Interviewer: A tryptophan sits in a helix just past a pair of neighbouring cysteines, at the site we are discussing on a DUF411 domain-containing protein from Enterobacteriaceae.

The target's sequence is: PAMASEKVIDMYKSDNCGCCSLWVKAMEKDGFEVRTHVMNDQALSALKEKHAIPAGLRSCHTAGAGNLIIEGHVPATTIHKAMQSGSG

The starting minibinder, 70 residues long, is: QKIKYDGDGYKAEMTKNGKTYVLYVFLTPNGNLVLILKNLNGDDEPPFDDDDEIEEIEEFFDQVLDEFLQ

Modelled complex:
């Protein structure tokens, strides 16, 4: 079916974040293009604060796709659902 | 179970195969939709790889998103 053909996820991570690679593989398996941006802890924390992610819920990476902000290992299908429901 | 979080947000929790997941969903004032998934068994859990687990979690998150976005 001719759904949205390519979806790009911008992921921001710290140098020492290893667990996010498994999530990236799952996103790529589902057809997303993931662009990885490495930043220091201070810059990443500022980005998460800008995105209104509560301090107690933060991980070592955060991601964005349009107006969708993704923290943690959110499944690709959930991201698809949110894109269809939230952006119209 | 649904618990409002910080005004316009939802916190929903489910357990599957001994793993507990918490989804936080909220909308920022400038229109960004924030999805936060916490795995209470550990933040480094691998992505979902079991079709049955994936289907239940997707149905749960679908319900949460529908209720939040209506």
């Amino acid at each position: 079916p001719a759904m949205a053909s390519e979806k790009v996820i911008d992921m921001y991570k710290s140098d020492n974040c290893g667990c996010c690679s498994l999530w990236v593989k799952a996103m790529e398996k589902d057809g997303f293009e993931v662009r990885t941006h490495v930043m220091n802890d201070q810059a990443l924390s500022a980005l998460k604060e800008k995105h209104a992610i509560p301090a107690g819920l933060r991980s070592c990476h955060t991601a964005g796709a349009g107006n969708l902000i993704i923290e943690g290992h959110v499944p690709a299908t959930t991201i698809h659902k949110a894109m269809q429901s939230g952006s119209g | 179970q649904k618990i409002k979080y910080d005004g316009d947000g939802y916190k929903a929790e489910m357990t599957k195969n001994g793993k507990t997941y918490v989804l936080y969903v909220f909308l920022t004032p400038n229109g960004n939709l924030v999805l936060i998934l916490k795995n209470l068994n550990g933040d480094d859990e691998p992505p979902f790889d079991d079709d049955d687990e994936i289907e239940e979690i997707e149905e749960f998150f679908d319900q949460v998103l529908d209720e939040f976005l209506q």

How do they meet?

Designer: That tryptophan is the target's W23. The binder's third strand pairs with the target strand running from L68 to E71, its second strand lies by target A52 and L57, and its helix covers target P75, T78 and K81. All structures and effects on binding here are computed from a model of the interface, not measured.

Interviewer: Step one makes the binder mutations L33I, L37M and P47R. L33 and L37 form backbone hydrogen bonds with the target strand, L33 also rests on L68, and loop residue P47 has no regular partner. Would they help or hurt?

Designer: Neither, really, in the prediction, so the start remains our baseline. I33 keeps leucine's contacts, M37 also reaches target H73 and V74, and R47 stays free. The backbone pairing survives, which probably explains the tolerance.

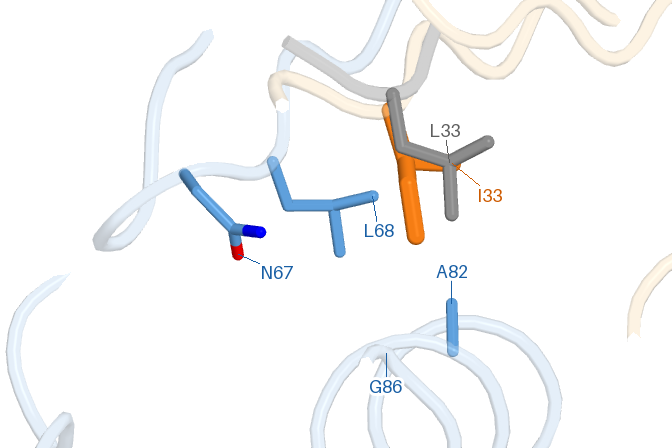
L33I near target N67, L68 and A82, with the old side chain gray, the new one orange and target residues blue. Only one of the repeated predictions is pictured each time, with dashes for its possible hydrogen bonds; some don't hold up in repeat predictions, and the text doesn't count them.

Interviewer: Evaluate F26V, L35N and E58H: better binder, worse or equivalent? F26 lies against target A52. L35 pairs with I69 and E71 while touching L68 and V74, and E58, in the helix, grazes T77.

Designer: A far worse predicted binder, and we drop it. The model cannot place it reliably, so there are no new contacts to read. A polar asparagine in leucine's hydrophobic niche is a plausible cause, but the other mutations could contribute.

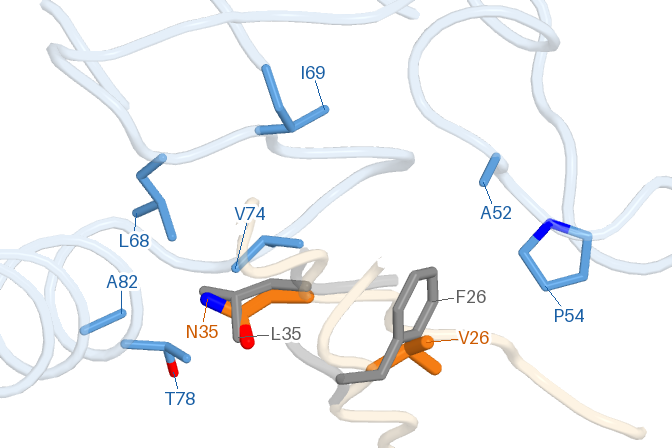
L35N and F26V with target A52, P54, L68, V74 and their neighbours.

Interviewer: Next are L35I, again in that niche, F48D, in a loop touching target P75, and F61I, in the helix over P75 and T78. These would impair recognition. True?

Designer: Not true; predicted recognition stays steady, as does the baseline. I35 keeps its contacts and adds target T78, I61 keeps both partners, and D48 lets go. Positions 35 and 61 remain hydrophobic, which may be enough.

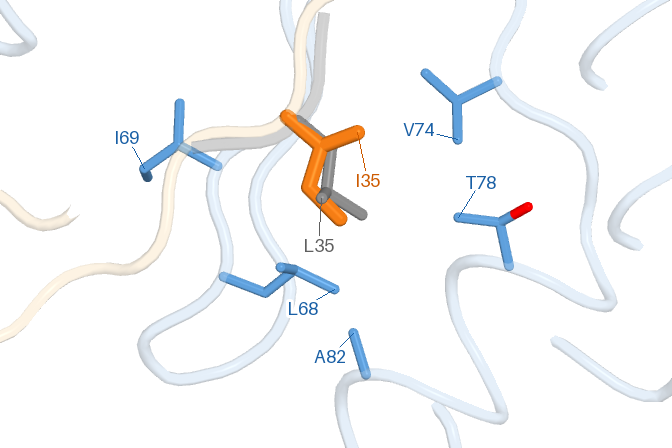
L35I among target L68, I69, V74, T78 and A82.

Interviewer: K38, on the third strand, leans against target L57. Would K38Q help or hurt?

Designer: Neither, by the model, so lysine stays. Glutamine still meets L57, suggesting that this contact uses the side chain's carbons and needs no positive charge.

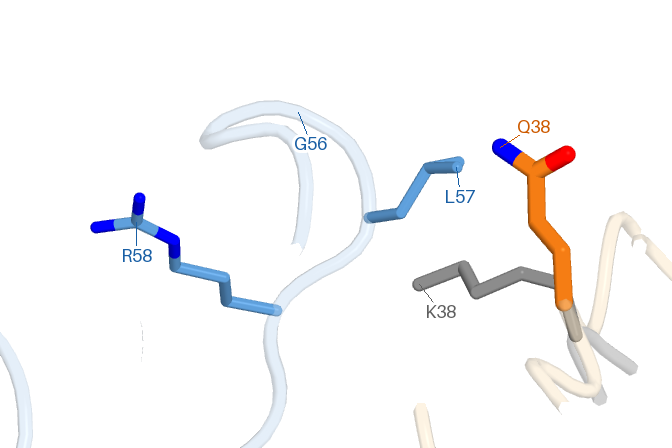
K38Q beside target G56, L57 and R58.

Interviewer: Evaluate L35F, I36A and D43E. Besides L35's niche, this involves I36, which touches target L57 and E71, and D43, an unengaged loop residue.

Designer: A worse binder, the model predicts, so they are discarded. F35 keeps the backbone bonds and V74, but trades target L68 for T78 and A82. A36 keeps its partners with less surface, and E43 stays free. The ring may fit poorly, or alanine may cover too little.

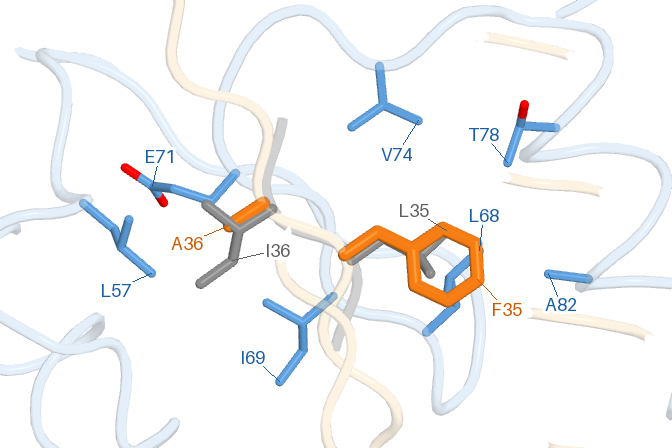
L35F and I36A with target L57, L68, E71, V74, T78 and A82.

Interviewer: Now Y5R, D44E and F61H. In the loops, Y5 touches target P54 and D44 has no partner; F61 covers P75 and T78. Is it true that recognition would suffer?

Designer: No, it is expected to hold, and the baseline stands. R5 leaves P54, but binder Y24 takes over there, perhaps compensating. E44 just brushes target C19, and H61 retains only T78.

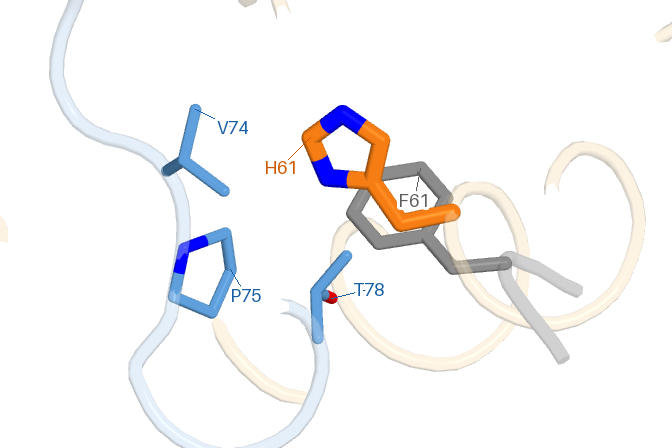
F61H near target V74, P75 and T78.

Interviewer: Would F48E alone, replacing the ring against target P75, help or hurt?

Designer: Neither, really, as computed, and it is not kept. Glutamate makes no lasting contact, while binder P46 finds target L22. The loop seems able to do without that ring.

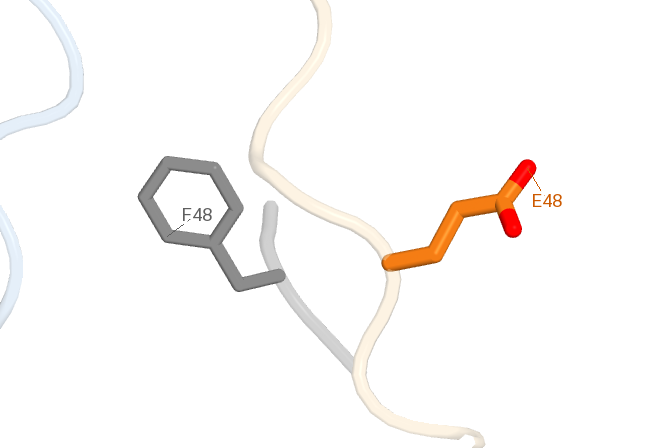
F48E, with the old binder laid onto the new pose and no target residue close enough to draw.

Interviewer: Evaluate T28D. This threonine, on the second strand, only skims target H51 and A52.

Designer: A better predicted binder, and it becomes the baseline. D28 rests against H51 and hydrogen-bonds to it. A carboxylate is a good acceptor for histidine, so a marginal contact probably becomes a specific one. Binder Y24 also replaces Y5 at target P54, and G31 loses its bond to target N67.

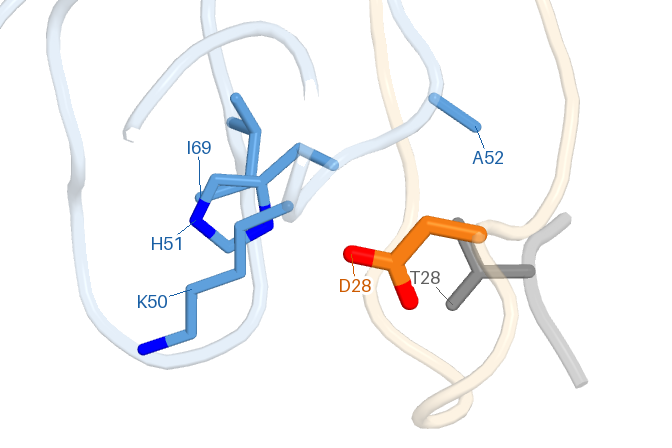
T28D with target K50, H51, A52 and I69.

Interviewer: On that baseline come N32R, D44E and F61S. N32, on the third strand, touches target N67 and I69, D44 is free, and F61 now meets V74 and T78. They would impair recognition. True?

Designer: Not true; modelled recognition is level, so none is adopted. R32 keeps the same partners and E44 stays free. S61 touches P75 and hydrogen-bonds to T78, while binder D62 gains bonds to target T77 and T78. These may offset what L33, F48 and I57 give up on the binder's side.

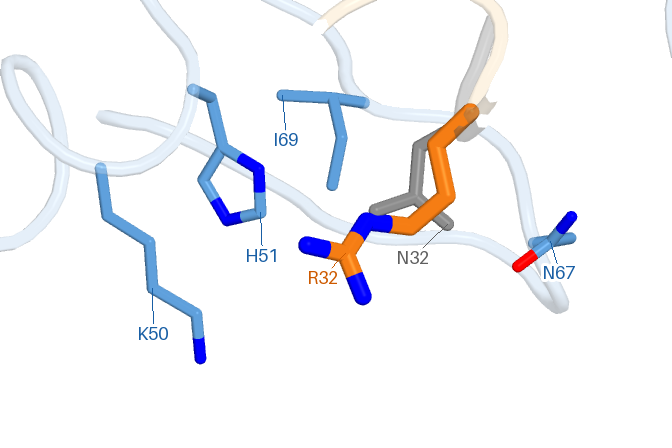
N32R near target K50, H51, N67 and I69.

Interviewer: Would N32R and F61S help or hurt with L33I instead? L33 touches target L68 and bonds to the backbone of N67 and I69.

Designer: Neither, in the prediction, and the baseline holds. R32 keeps its partners, and S61 again bonds to T78. I33 retains L68 and I69 but lacks the N67 bond, so that end of the pairing appears dispensable.

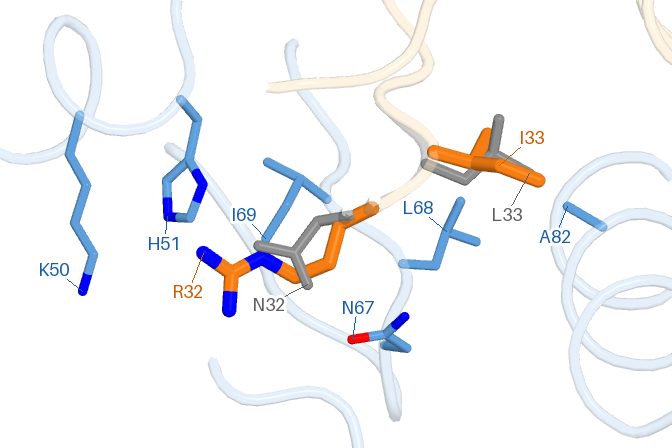
N32R and L33I near target N67, L68, I69 and A82.

Interviewer: Evaluate F26I, V34Y and I36R. F26 now covers target A52 and P54, V34 touches I69, and I36 meets L57 and E71.

Designer: A far worse binder by prediction, so we leave it. Y34 spreads over target I53, P54, L57, I69 and E71, and both Y34 and R36 bond to L57's backbone. Yet I26 hardly reaches the target, binder V22 and Y24 lose their contacts, and D28 loses its bond to H51. The bulkier pair may be pushing the second strand away, though no mutation is isolated.

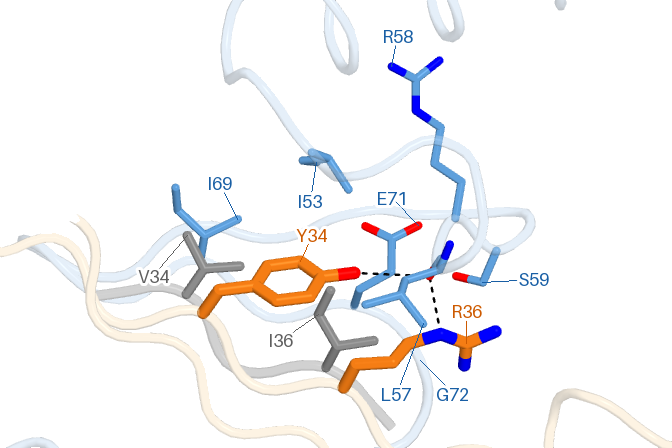
I36R and V34Y with target I53, L57, R58, I69 and E71.

Interviewer: D62, in the helix, forms a salt bridge with target K81. D62N would impair recognition. True?

Designer: Not true; it is predicted to stay steady, and we keep aspartate. N62 still touches K81 and hydrogen-bonds to T78, while binder D66 adds contact with K81. Together they plausibly cover for the lost bridge.

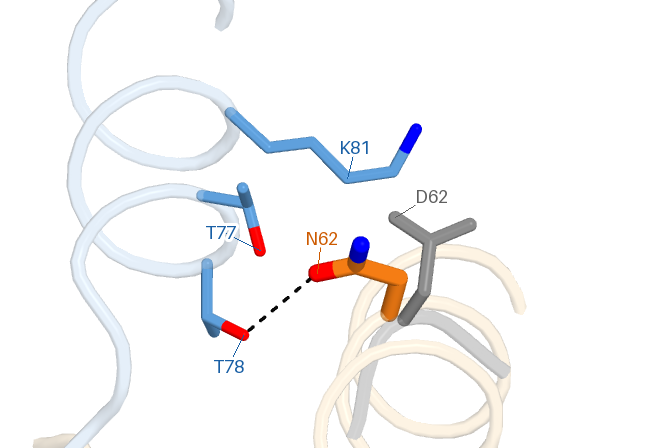
D62N beside target T77, T78 and K81.

Interviewer: Would F26L, N32A and L65H help or hurt? F26 covers target A52 and P54, N32 meets N67 and I69, and L65, in the helix, touches K81 and A82.

Designer: Neither, according to the model, so the baseline is unchanged. L26 holds only A52, A32 grazes its former partners, and H65 disengages. The contacts don't explain why so much loss costs so little.

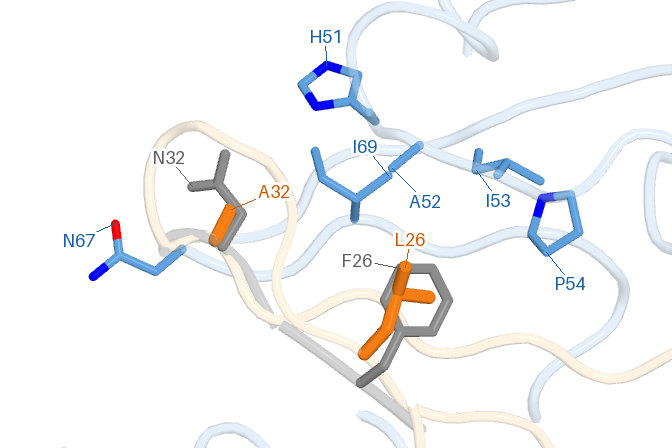
F26L and N32A near target A52, P54, N67 and I69.

Interviewer: Evaluate I36E, I57M and L69F. I36 sits by target L57 and E71; in the binder's helix, I57 touches target P75 and L69 touches S85.

Designer: Worse, as predicted binding goes, and not retained. E36 and F69 keep their partners, M57 leaves P75, and binder K38 loses a bond to target R58's backbone. An acid between a leucine and another glutamate looks unfavorable, but it may share the blame.

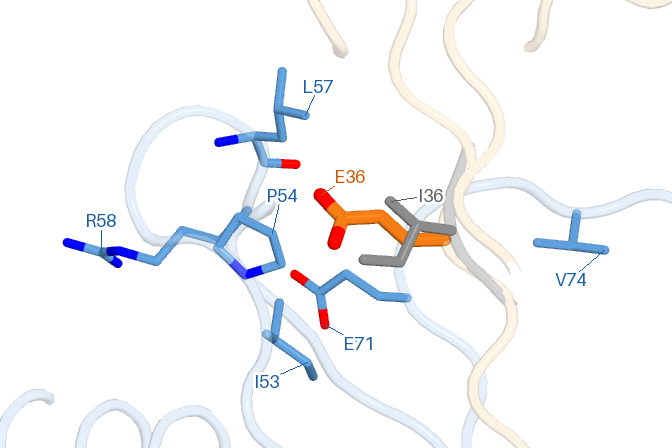
I36E among target I53, P54, L57, R58, E71 and V74.

Interviewer: Next, D8N, in a loop with no target partner, joins N32R and L33I, whose original residues lie along target N67 to I69. Recognition would be impaired. True?

Designer: Not true; predicted recognition improves, and all three enter the baseline. N8 stays free, R32 touches N67 and I69, and I33 holds L68 and I69 without the N67 bond. The contacts offer no clear reason. The same pair was neutral alongside F61S, so the gain could involve D8N, keeping F61, or the combination.

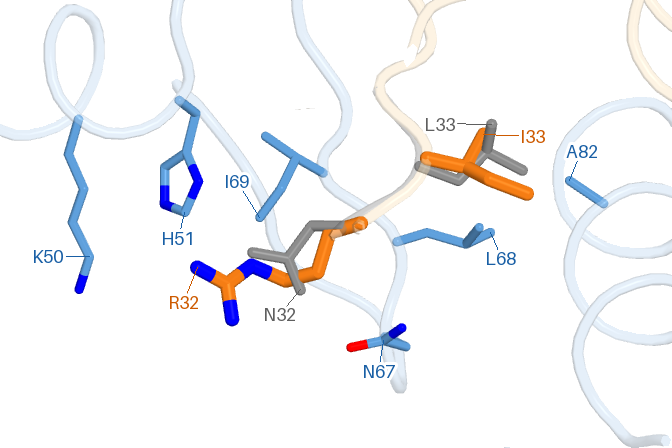
L33I and N32R with target N67, L68, I69 and A82.

Interviewer: In this baseline, E58 lies against target P75 and T77. Would E58L help or hurt?

Designer: Hurt, the model says, so glutamate stays. L58 keeps P75 but loses T77, and binder L35, E45 and I57 each shed a contact. A polar side chain may better suit this spot beside a threonine.

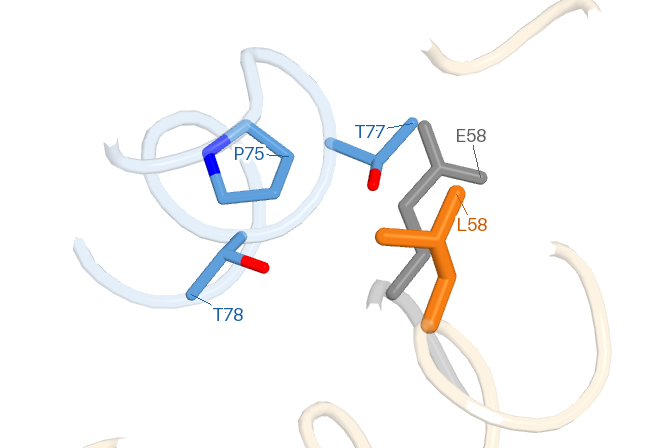
E58L near target P75, T77 and T78.

Interviewer: Evaluate E58F, replacing the same glutamate at P75 and T77.

Designer: A worse predicted binder, also set aside. F58 likewise touches only P75, and binder Y24 and F26 slip off target P54. Both hydrophobic replacements lose T77, which suggests that polarity or reach matters more here than added bulk.

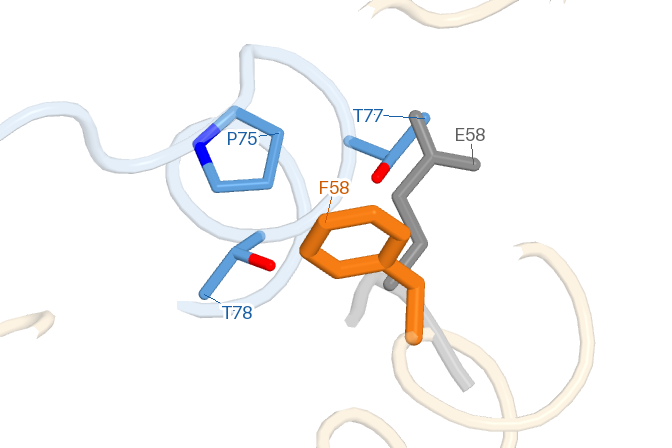
E58F near target P75, T77 and T78.

Interviewer: D43 sits in a loop without a stable target contact. Reversing its charge with D43K would impair recognition. True?

Designer: Not true; computed recognition stays steady, and the baseline stands. Lysine finds no partner either, so the charge probably matters little here.

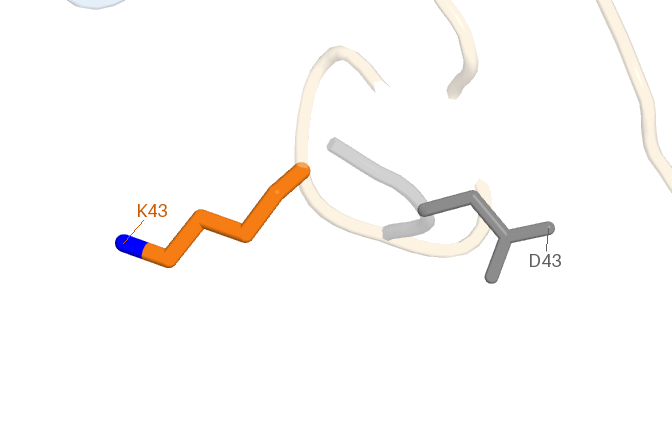
D43K, with no target residue close enough to draw.

Interviewer: Which design comes out best overall?

Designer: The one carrying D8N, T28D, N32R and L33I. It is predicted to bind far better than the start, with a confidently modelled interface.

Its sequence is: QKIKYDGNGYKAEMTKNGKTYVLYVFLDPNGRIVLILKNLNGDDEPPFDDDDEIEEIEEFFDQVLDEFLQ

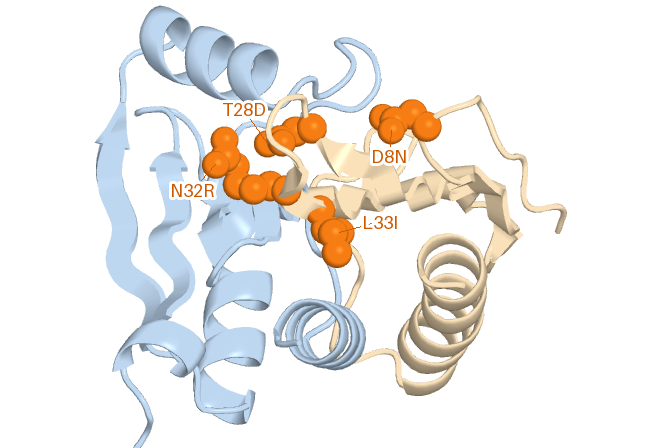
The final complex, with the target pale blue, the binder pale orange and side chains that differ from the start as orange spheres.

Interviewer: What does this target want from a binder?

Designer: The predictions favor a strand whose backbone, at binder positions 33, 35 and 37, pairs with target I69 and E71. They favor aliphatic side chains along it: leucine or isoleucine at 35 by target V74, valine at 34 against I69, and isoleucine at 36 against L57. Beside that strand, F26 covers target A52 and P54, and aspartate at 28, bonding to H51, is the one gain traceable to a single mutation.

In the helix, the predictions favor glutamate at 58, by target P75 and T77. Acids at 62 and 66 meet target K81, though asparagine serves at 62, and position 61 accepts varied side chains. Loop positions 43 and 48 are forgiving, even though F48 ends up against target W23.

They argue against leucine or phenylalanine at 58. Less firmly, because these mutations came in groups, they argue against asparagine or a ring at 35, tyrosine at 34, and a tiny or charged residue at 36.